Mutating a minibinder against a ParB C-terminal domain-containing protein

Target, a centromere-binding protein ParB C-terminal domain-containing protein from Pseudonocardiaceae: MPDTTKPERPDDRRFTVFVRFPDEKTARRATPDGGTTRRKVHAAILTRAQAERVVELSRSYLDEHHPGSQVWIAPF

Starting minibinder: GPPLYDLAFIQLAALFLDRYLASGLSPREAVEEIRRRIERRIRRRARSPREARAARRSAERFLRWLLRKAEEAAAQ

The two are predicted to dock like this:
Amino acid sequence: MPDTTKPERPDDRRFTVFVRFPDEKTARRATPDGGTTRRKVHAAILTRAQAERVVELSRSYLDEHHPGSQVWIAPF
Amino acid sequence: GPPLYDLAFIQLAALFLDRYLASGLSPREAVEEIRRRIERRIRRRARSPREARAARRSAERFLRWLLRKAEEAAAQ
């Protein structure tokens, strides 16, 4: 992550990432420390670029190892 | 159930891999830094020694995949 904007505006961090595993009925949200949660209040609020990178790596891994998983970006 | 630790590991990689490579670490060095972060997370979050062992097995699978991807990217 080569660029960190200072000061970072709140508007730049408007996204969250969802993942739904094939054996679960509900999606989970990414958290700031790299975990998952079903609670919105604990979800990471990411810039578009951060969310896109998380989705890119997640899709690559999940397509290879856990086909049928879904991953996507949504507004916070 | 789903491999919940895999999502956490993907998010840690997404947040840090490019940063470590940009700072001059080799693919192996960058993945080792991510391994340290994964170990800290397992230590903080696993609720039993059995869960920790399962998470570490999952982490080894993930880290082997991640190293392969980082080395492929560096070769291009």

The target site combines a helical face, running from Gln50 to His65, with strand and loop residues including Val19, Phe21 and the stretch from Ala30 to Thr36. All structures and binding outcomes here are computed predictions, not assay results. Each mutant is made from the best design so far, is compared with it, and replaces it only if predicted to bind better.

The first mutant carries p.Leu7Phe and p.Phe16Leu in binder helix 1. The starting design has no reliable placement, so neither old residue has assignable contacts. Predicted binding is stronger, and both mutations are kept. Phe7 rests against target Val19, Ala30 and Thr36, while Leu16 finds no lasting partner. The ring may anchor the helix, though this pair cannot separate the two effects.

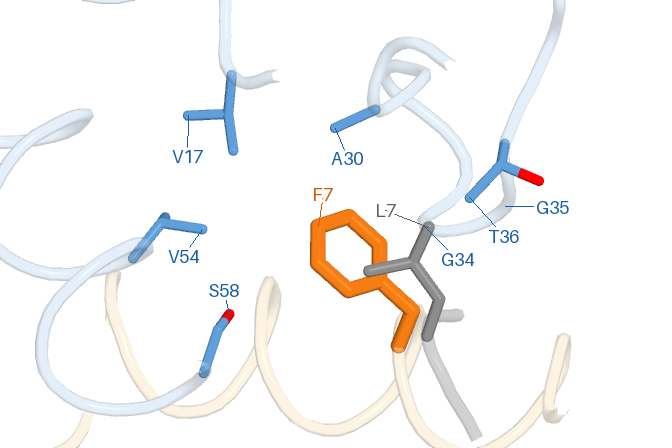
The p.Leu7Phe site near target Ala30, Thr36 and Val54, with the old side chain gray, the new one orange and target residues blue. Dashes in these pictures mark polar contacts in a single prediction; the text follows the consensus of the predictions, so the two can differ.

Next come p.Ala14Glu and p.Leu15Phe. Ala14 sits against target Arg53 and Val54, and Leu15 against target Gln50. The mutant is predicted to bind far worse. It no longer docks convincingly, perhaps because a larger, charged residue cannot fit where alanine did.

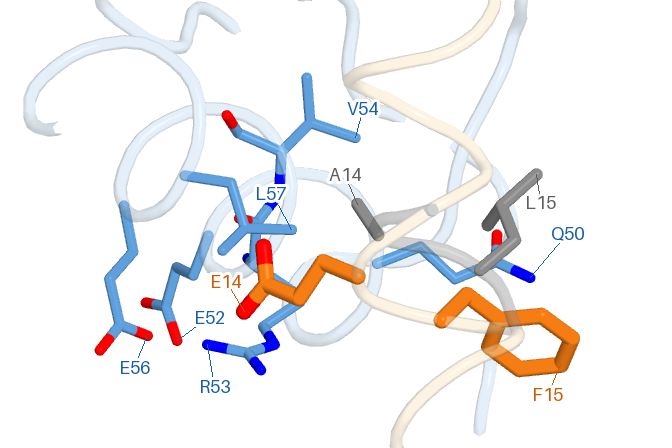
The p.Ala14Glu and p.Leu15Phe mutant overlaid on the earlier pose, near target Gln50, Arg53 and Val54.

The mutation p.Pro2Ser replaces a binder loop residue lying against target Phe21. Predicted binding is much stronger, and this becomes the best design so far. Ser2 only grazes target His66. Elsewhere, binder Arg41 meets target Gly34 and binder Phe62 gains a backbone hydrogen bond with target Tyr61, while binder Ala8, Leu15 and Trp65 lose contacts. A more flexible chain end may let the binder settle differently.

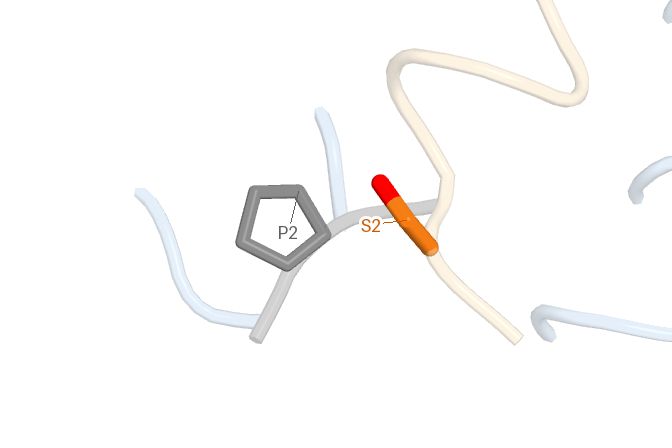
The p.Pro2Ser site, with the earlier binder overlaid on the new pose.

In p.Arg19Glu with p.Arg45Gln, the first arginine has no regular partner, while the second, in helix 2, forms a salt bridge with target Asp33. Predicted binding is essentially unchanged. Neither replacement holds a contact, so that bridge appears dispensable.

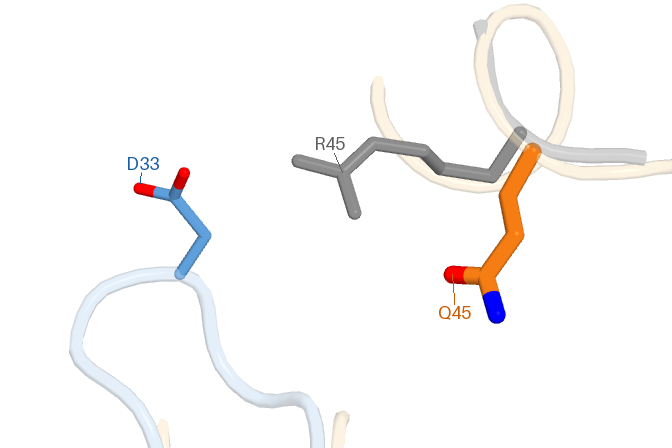
The p.Arg45Gln site beside target Asp33.

Another mutant combines p.Ala13Glu and p.Leu15Ile. Ala13 brushes target Leu57, and Leu15 is now free of the target. It is predicted to bind much worse. Glu13 presses on Leu57, Ile15 skims target Leu46, and the binder shifts, losing Gln11's hydrogen bond to the target Gly34 backbone. A charge against leucine may be costly, but neither mutation is tested alone.

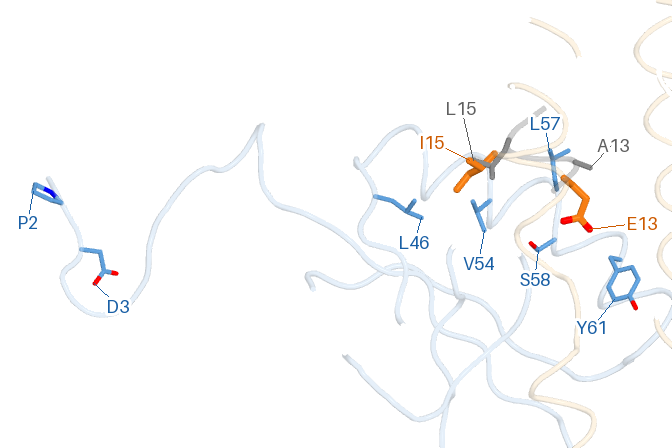
The p.Ala13Glu and p.Leu15Ile sites, with target Leu46, Val54 and Leu57.

At the start of helix 1, p.Pro3Ala alters a residue touching target Phe21 and His66. Predicted binding stays about level. Alanine keeps both contacts, suggesting that the proline ring is unnecessary.

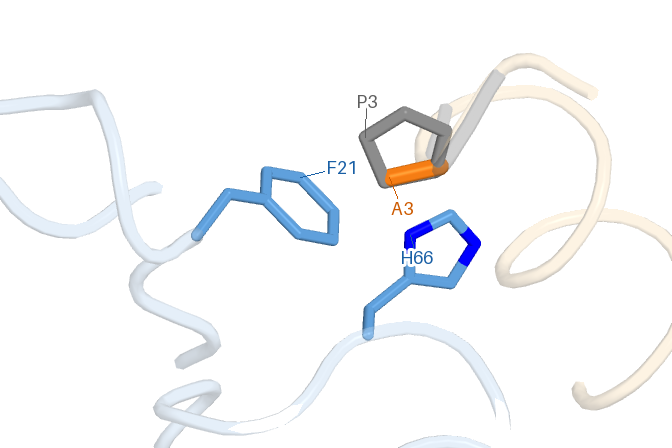
The p.Pro3Ala site with target Phe21 and His66.

The pair p.Ala13Phe and p.Ala14Val enlarges both the alanine near target Leu57 and the one against target Arg53 and Val54. Predicted binding is far weaker. Phe13 has no lasting contact, Val14 meets Leu57 instead, and binder Gln11 loses its hydrogen bonds to the target backbone. The added bulk may lever the helix out of position.

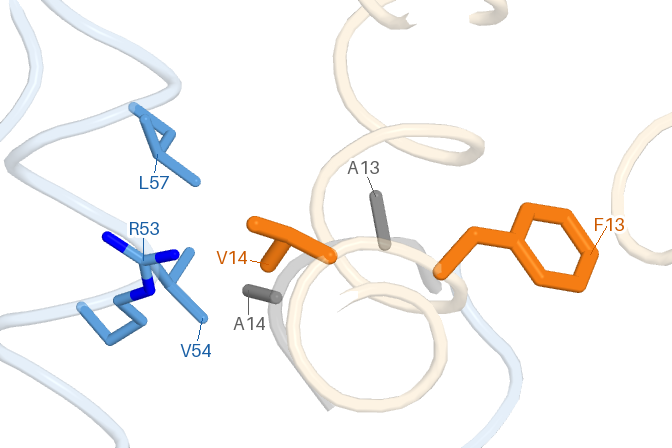
The p.Ala13Phe and p.Ala14Val sites facing target Arg53, Val54 and Leu57.

Now p.Pro3Ile accompanies p.Gln11Met. Pro3 touches target Phe21 and His66, while Gln11 lies against target Ala30 and Gly34 and hydrogen-bonds to the backbone of Gly34 and Gly35. This mutant is predicted to bind worse. Ile3 keeps proline's partners. Met11 retains the packing and adds target Val54, but loses the hydrogen bonds, an exchange that may not pay for itself.

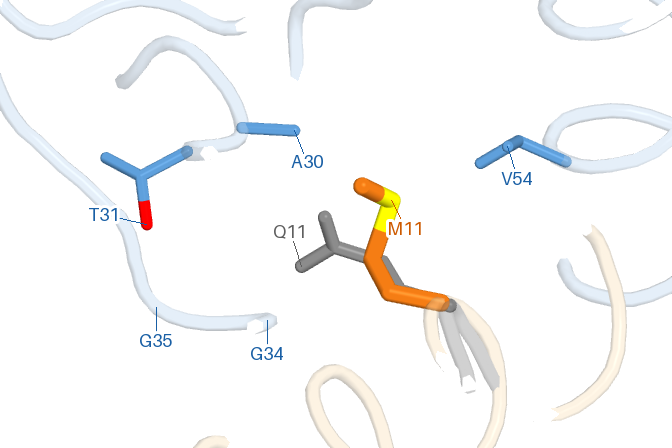
The p.Gln11Met site with target Ala30, Gly34, Gly35 and Val54.

In helix 3, p.Phe62His changes a residue that packs against target Tyr61 and shares a backbone hydrogen bond with it. Much weaker binding is predicted. His62 still touches and hydrogen-bonds to Tyr61, but binder Ile10 loses target Leu62, and binder Gln11 its bond to target Gly34. The smaller, more polar ring probably supports the surrounding packing less well.

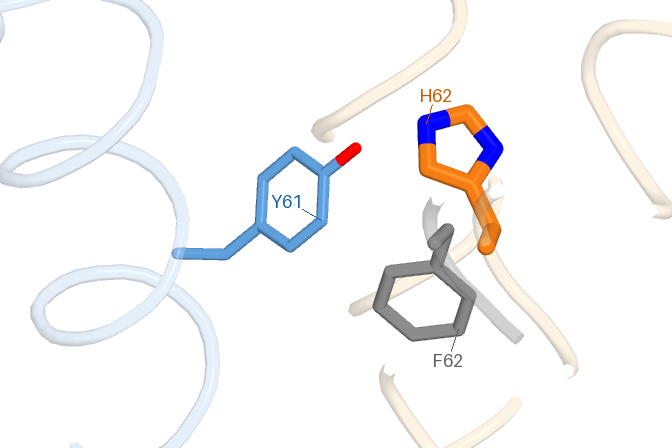
The p.Phe62His site beside target Tyr61.

The single mutation p.Arg19Gln revisits a helix 1 residue with no stable target partner. Predicted binding hardly moves. Glutamine finds no partner either, consistent with a position outside the interface.

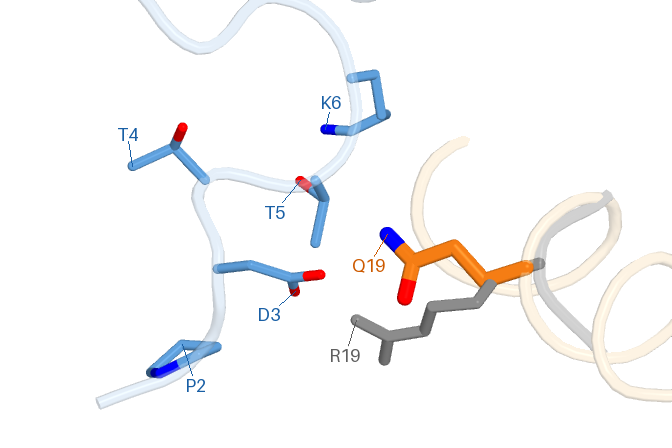
The p.Arg19Gln site near target residues Pro2 through Lys6.

With p.Ala14Met, the alanine against target Arg53 and Val54 changes alone. The mutant is predicted to bind far worse. Met14 touches Val54 and target Leu57, but the binder moves, Ile10 leaves Leu57, and Gln11 loses both hydrogen bonds. Together with the glutamate and valine mutants, this suggests there is room for only a small side chain.

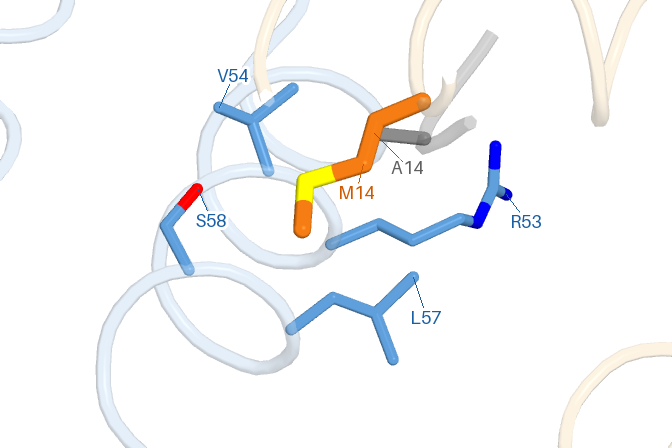
The p.Ala14Met site with target Arg53, Val54, Leu57 and Ser58.

Next, p.Ile10Phe joins p.Arg41Asn. Ile10 nestles among target Leu57, Ser58, Tyr61 and Leu62, while Arg41 touches target Gly34 and hydrogen-bonds to the target Asp33 backbone. Predicted binding weakens sharply. In a shifted pose, Phe10 keeps only Ser58 and Tyr61, and Asn41 scarcely reaches Asp33. An oversized ring, a shortened polar side chain or both could be responsible.

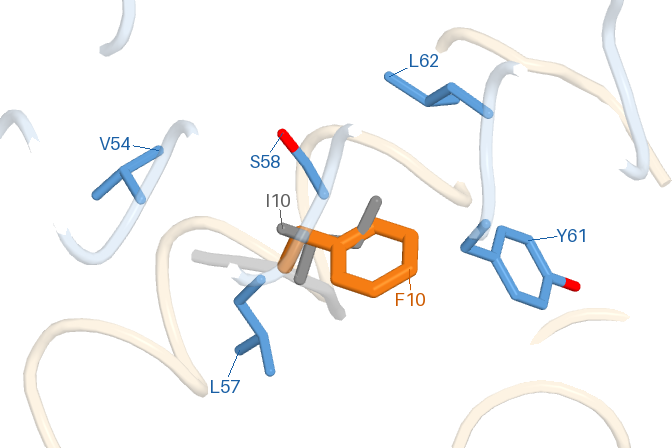
The p.Ile10Phe site among target Leu57, Ser58, Tyr61 and Leu62.

Tested alone, p.Pro3Ile again replaces the proline against target Phe21 and His66. Predicted binding is about the same. Ile3 keeps both partners, although binder Leu4 leaves target Arg28. This points to Met11 as the cause of the earlier pair's decline.

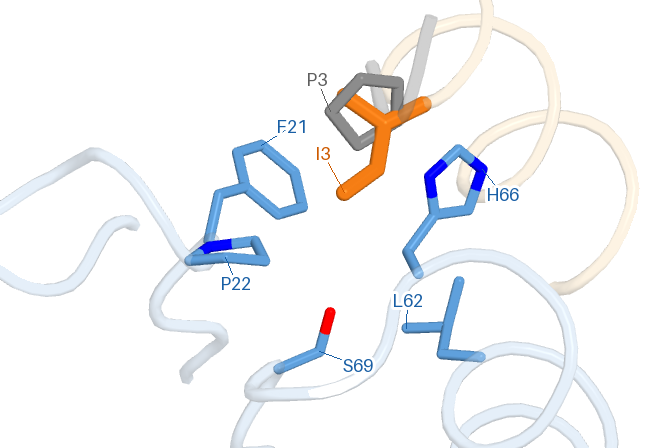
The p.Pro3Ile site with target Phe21 and His66.

The mutations p.Phe9Asn and p.Leu12Ile change helix 1 residues that have no persistent target contacts. The mutant is predicted to bind better, and both are carried forward. Neither new residue engages the target, but binder Ala8 regains target Gly34 and binder Leu15 regains target Gln50. The effect seems indirect, and the contacts do not show which mutation matters.

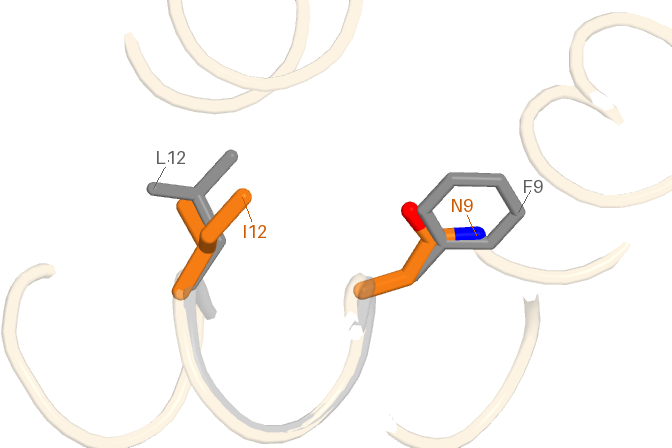
The p.Phe9Asn and p.Leu12Ile sites on the binder.

Then p.Ile10Phe is paired with p.Arg61Ile. Ile10 contacts target Leu57, Ser58, Tyr61 and Leu62, and binder Arg61 grazes that tyrosine. Predicted binding is much weaker. Ile61 packs against Tyr61, but Phe10 misses Leu57, and binder Phe62 loses its hydrogen bond. Both Phe10 mutants fare poorly, suggesting a bad fit for the ring, though neither isolates it.

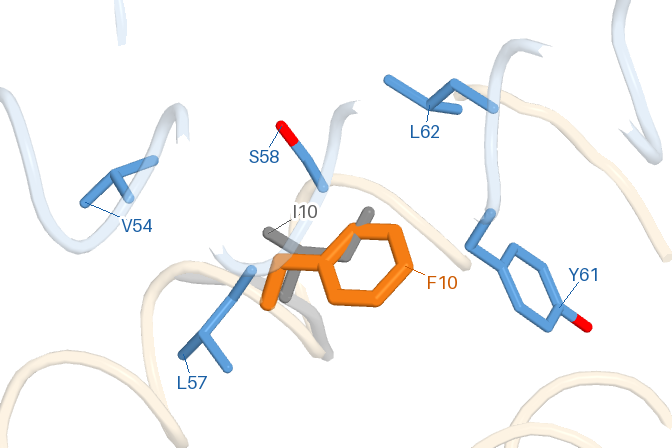
The p.Ile10Phe site with target Val54, Leu57, Ser58, Tyr61 and Leu62.

Another mutant carries p.Phe7Leu and p.Gln11Phe. Phe7 now touches target Val19, Phe21, Ala30, Thr36 and Val54, while Gln11 contacts target Ala30 and bonds to the backbone of target Gly34 and Gly35. It is predicted to bind far worse. Leu7 retains only Val19, and Phe11 touches only Val54. Leucine probably leaves a hydrophobic pocket underfilled.

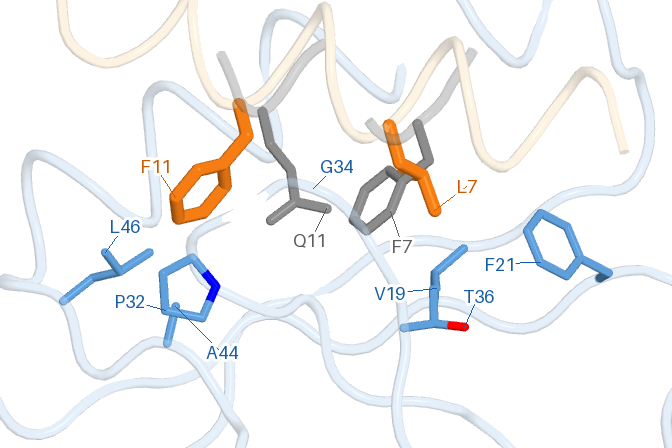
The p.Phe7Leu and p.Gln11Phe sites with target Val19, Phe21, Gly34 and Thr36.

The pair p.Leu15Glu and p.Arg45Val replaces the leucine against target Gln50 and the arginine bridging to target Asp33. Predicted binding shows little change. Both contacts vanish, so both seem peripheral.

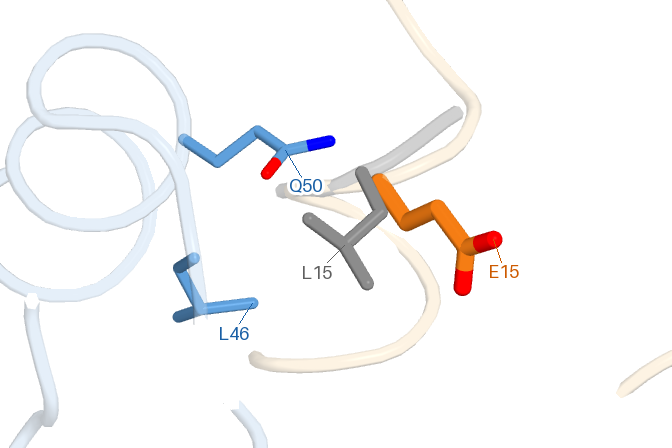
The p.Leu15Glu site near target Leu46 and Gln50.

On its own, p.Gln11Phe replaces the glutamine bonded to the backbone of target Gly34 and Gly35. The mutant is predicted to bind about equally well and is not adopted. Phe11 spreads across target Ala30, Pro32, Gly34, Leu46 and Val54, and binder Arg41 gains a salt bridge with target Asp33. These contacts may compensate for the lost hydrogen bonds. The result also implicates p.Phe7Leu in the earlier pair's steep decline.

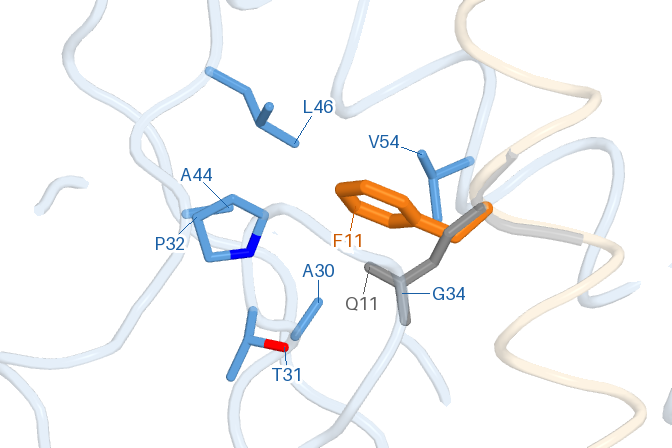
The p.Gln11Phe site with target Ala30, Pro32, Gly34, Leu46 and Val54.

The best design overall carries p.Pro2Ser, p.Leu7Phe, p.Phe9Asn, p.Leu12Ile and p.Phe16Leu. It has a confidently modelled interface and is predicted to bind far better than the start.

Final minibinder: GSPLYDFANIQIAALLLDRYLASGLSPREAVEEIRRRIERRIRRRARSPREARAARRSAERFLRWLLRKAEEAAAQ

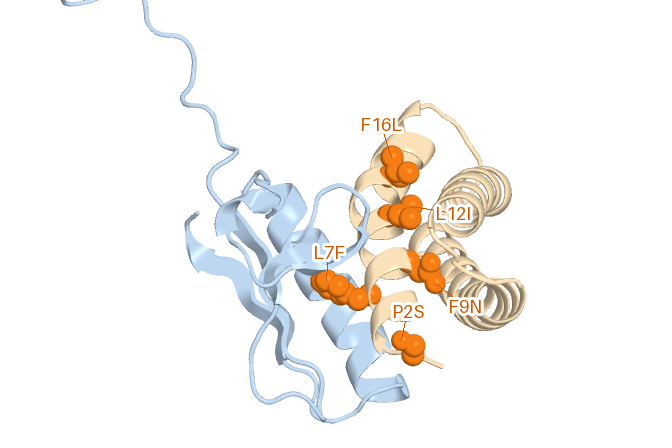
The final complex, with the target pale blue, the binder pale orange and side chains that differ from the start as orange spheres.

The predictions favor a closely fitted helix 1. They prefer phenylalanine to leucine at binder position 7, against target Val19, Phe21, Ala30, Thr36 and Val54. Position 10 appears to suit isoleucine beside target Leu57 and Leu62, and position 14 favors a small alanine against target Arg53 and Val54. Position 11 accepts either glutamine's hydrogen bonds or phenylalanine's broad packing, while methionine seems less suitable. In helix 3, Phe62 is preferred against target Tyr61, and at the chain's start, Ser2 is preferred to proline.

Binder Asp6 hydrogen-bonds to target His66, binder Asp18 pairs with target Arg53, and binder Arg41 and Arg44 engage target Asp33, but their individual worth is untested. Binder positions 3, 15, 19 and 45 tolerate some change. The predictions argue against bulk at 14, histidine at 62 and leucine at 7 and, less certainly, against an aromatic ring at 10 or a larger residue at 13.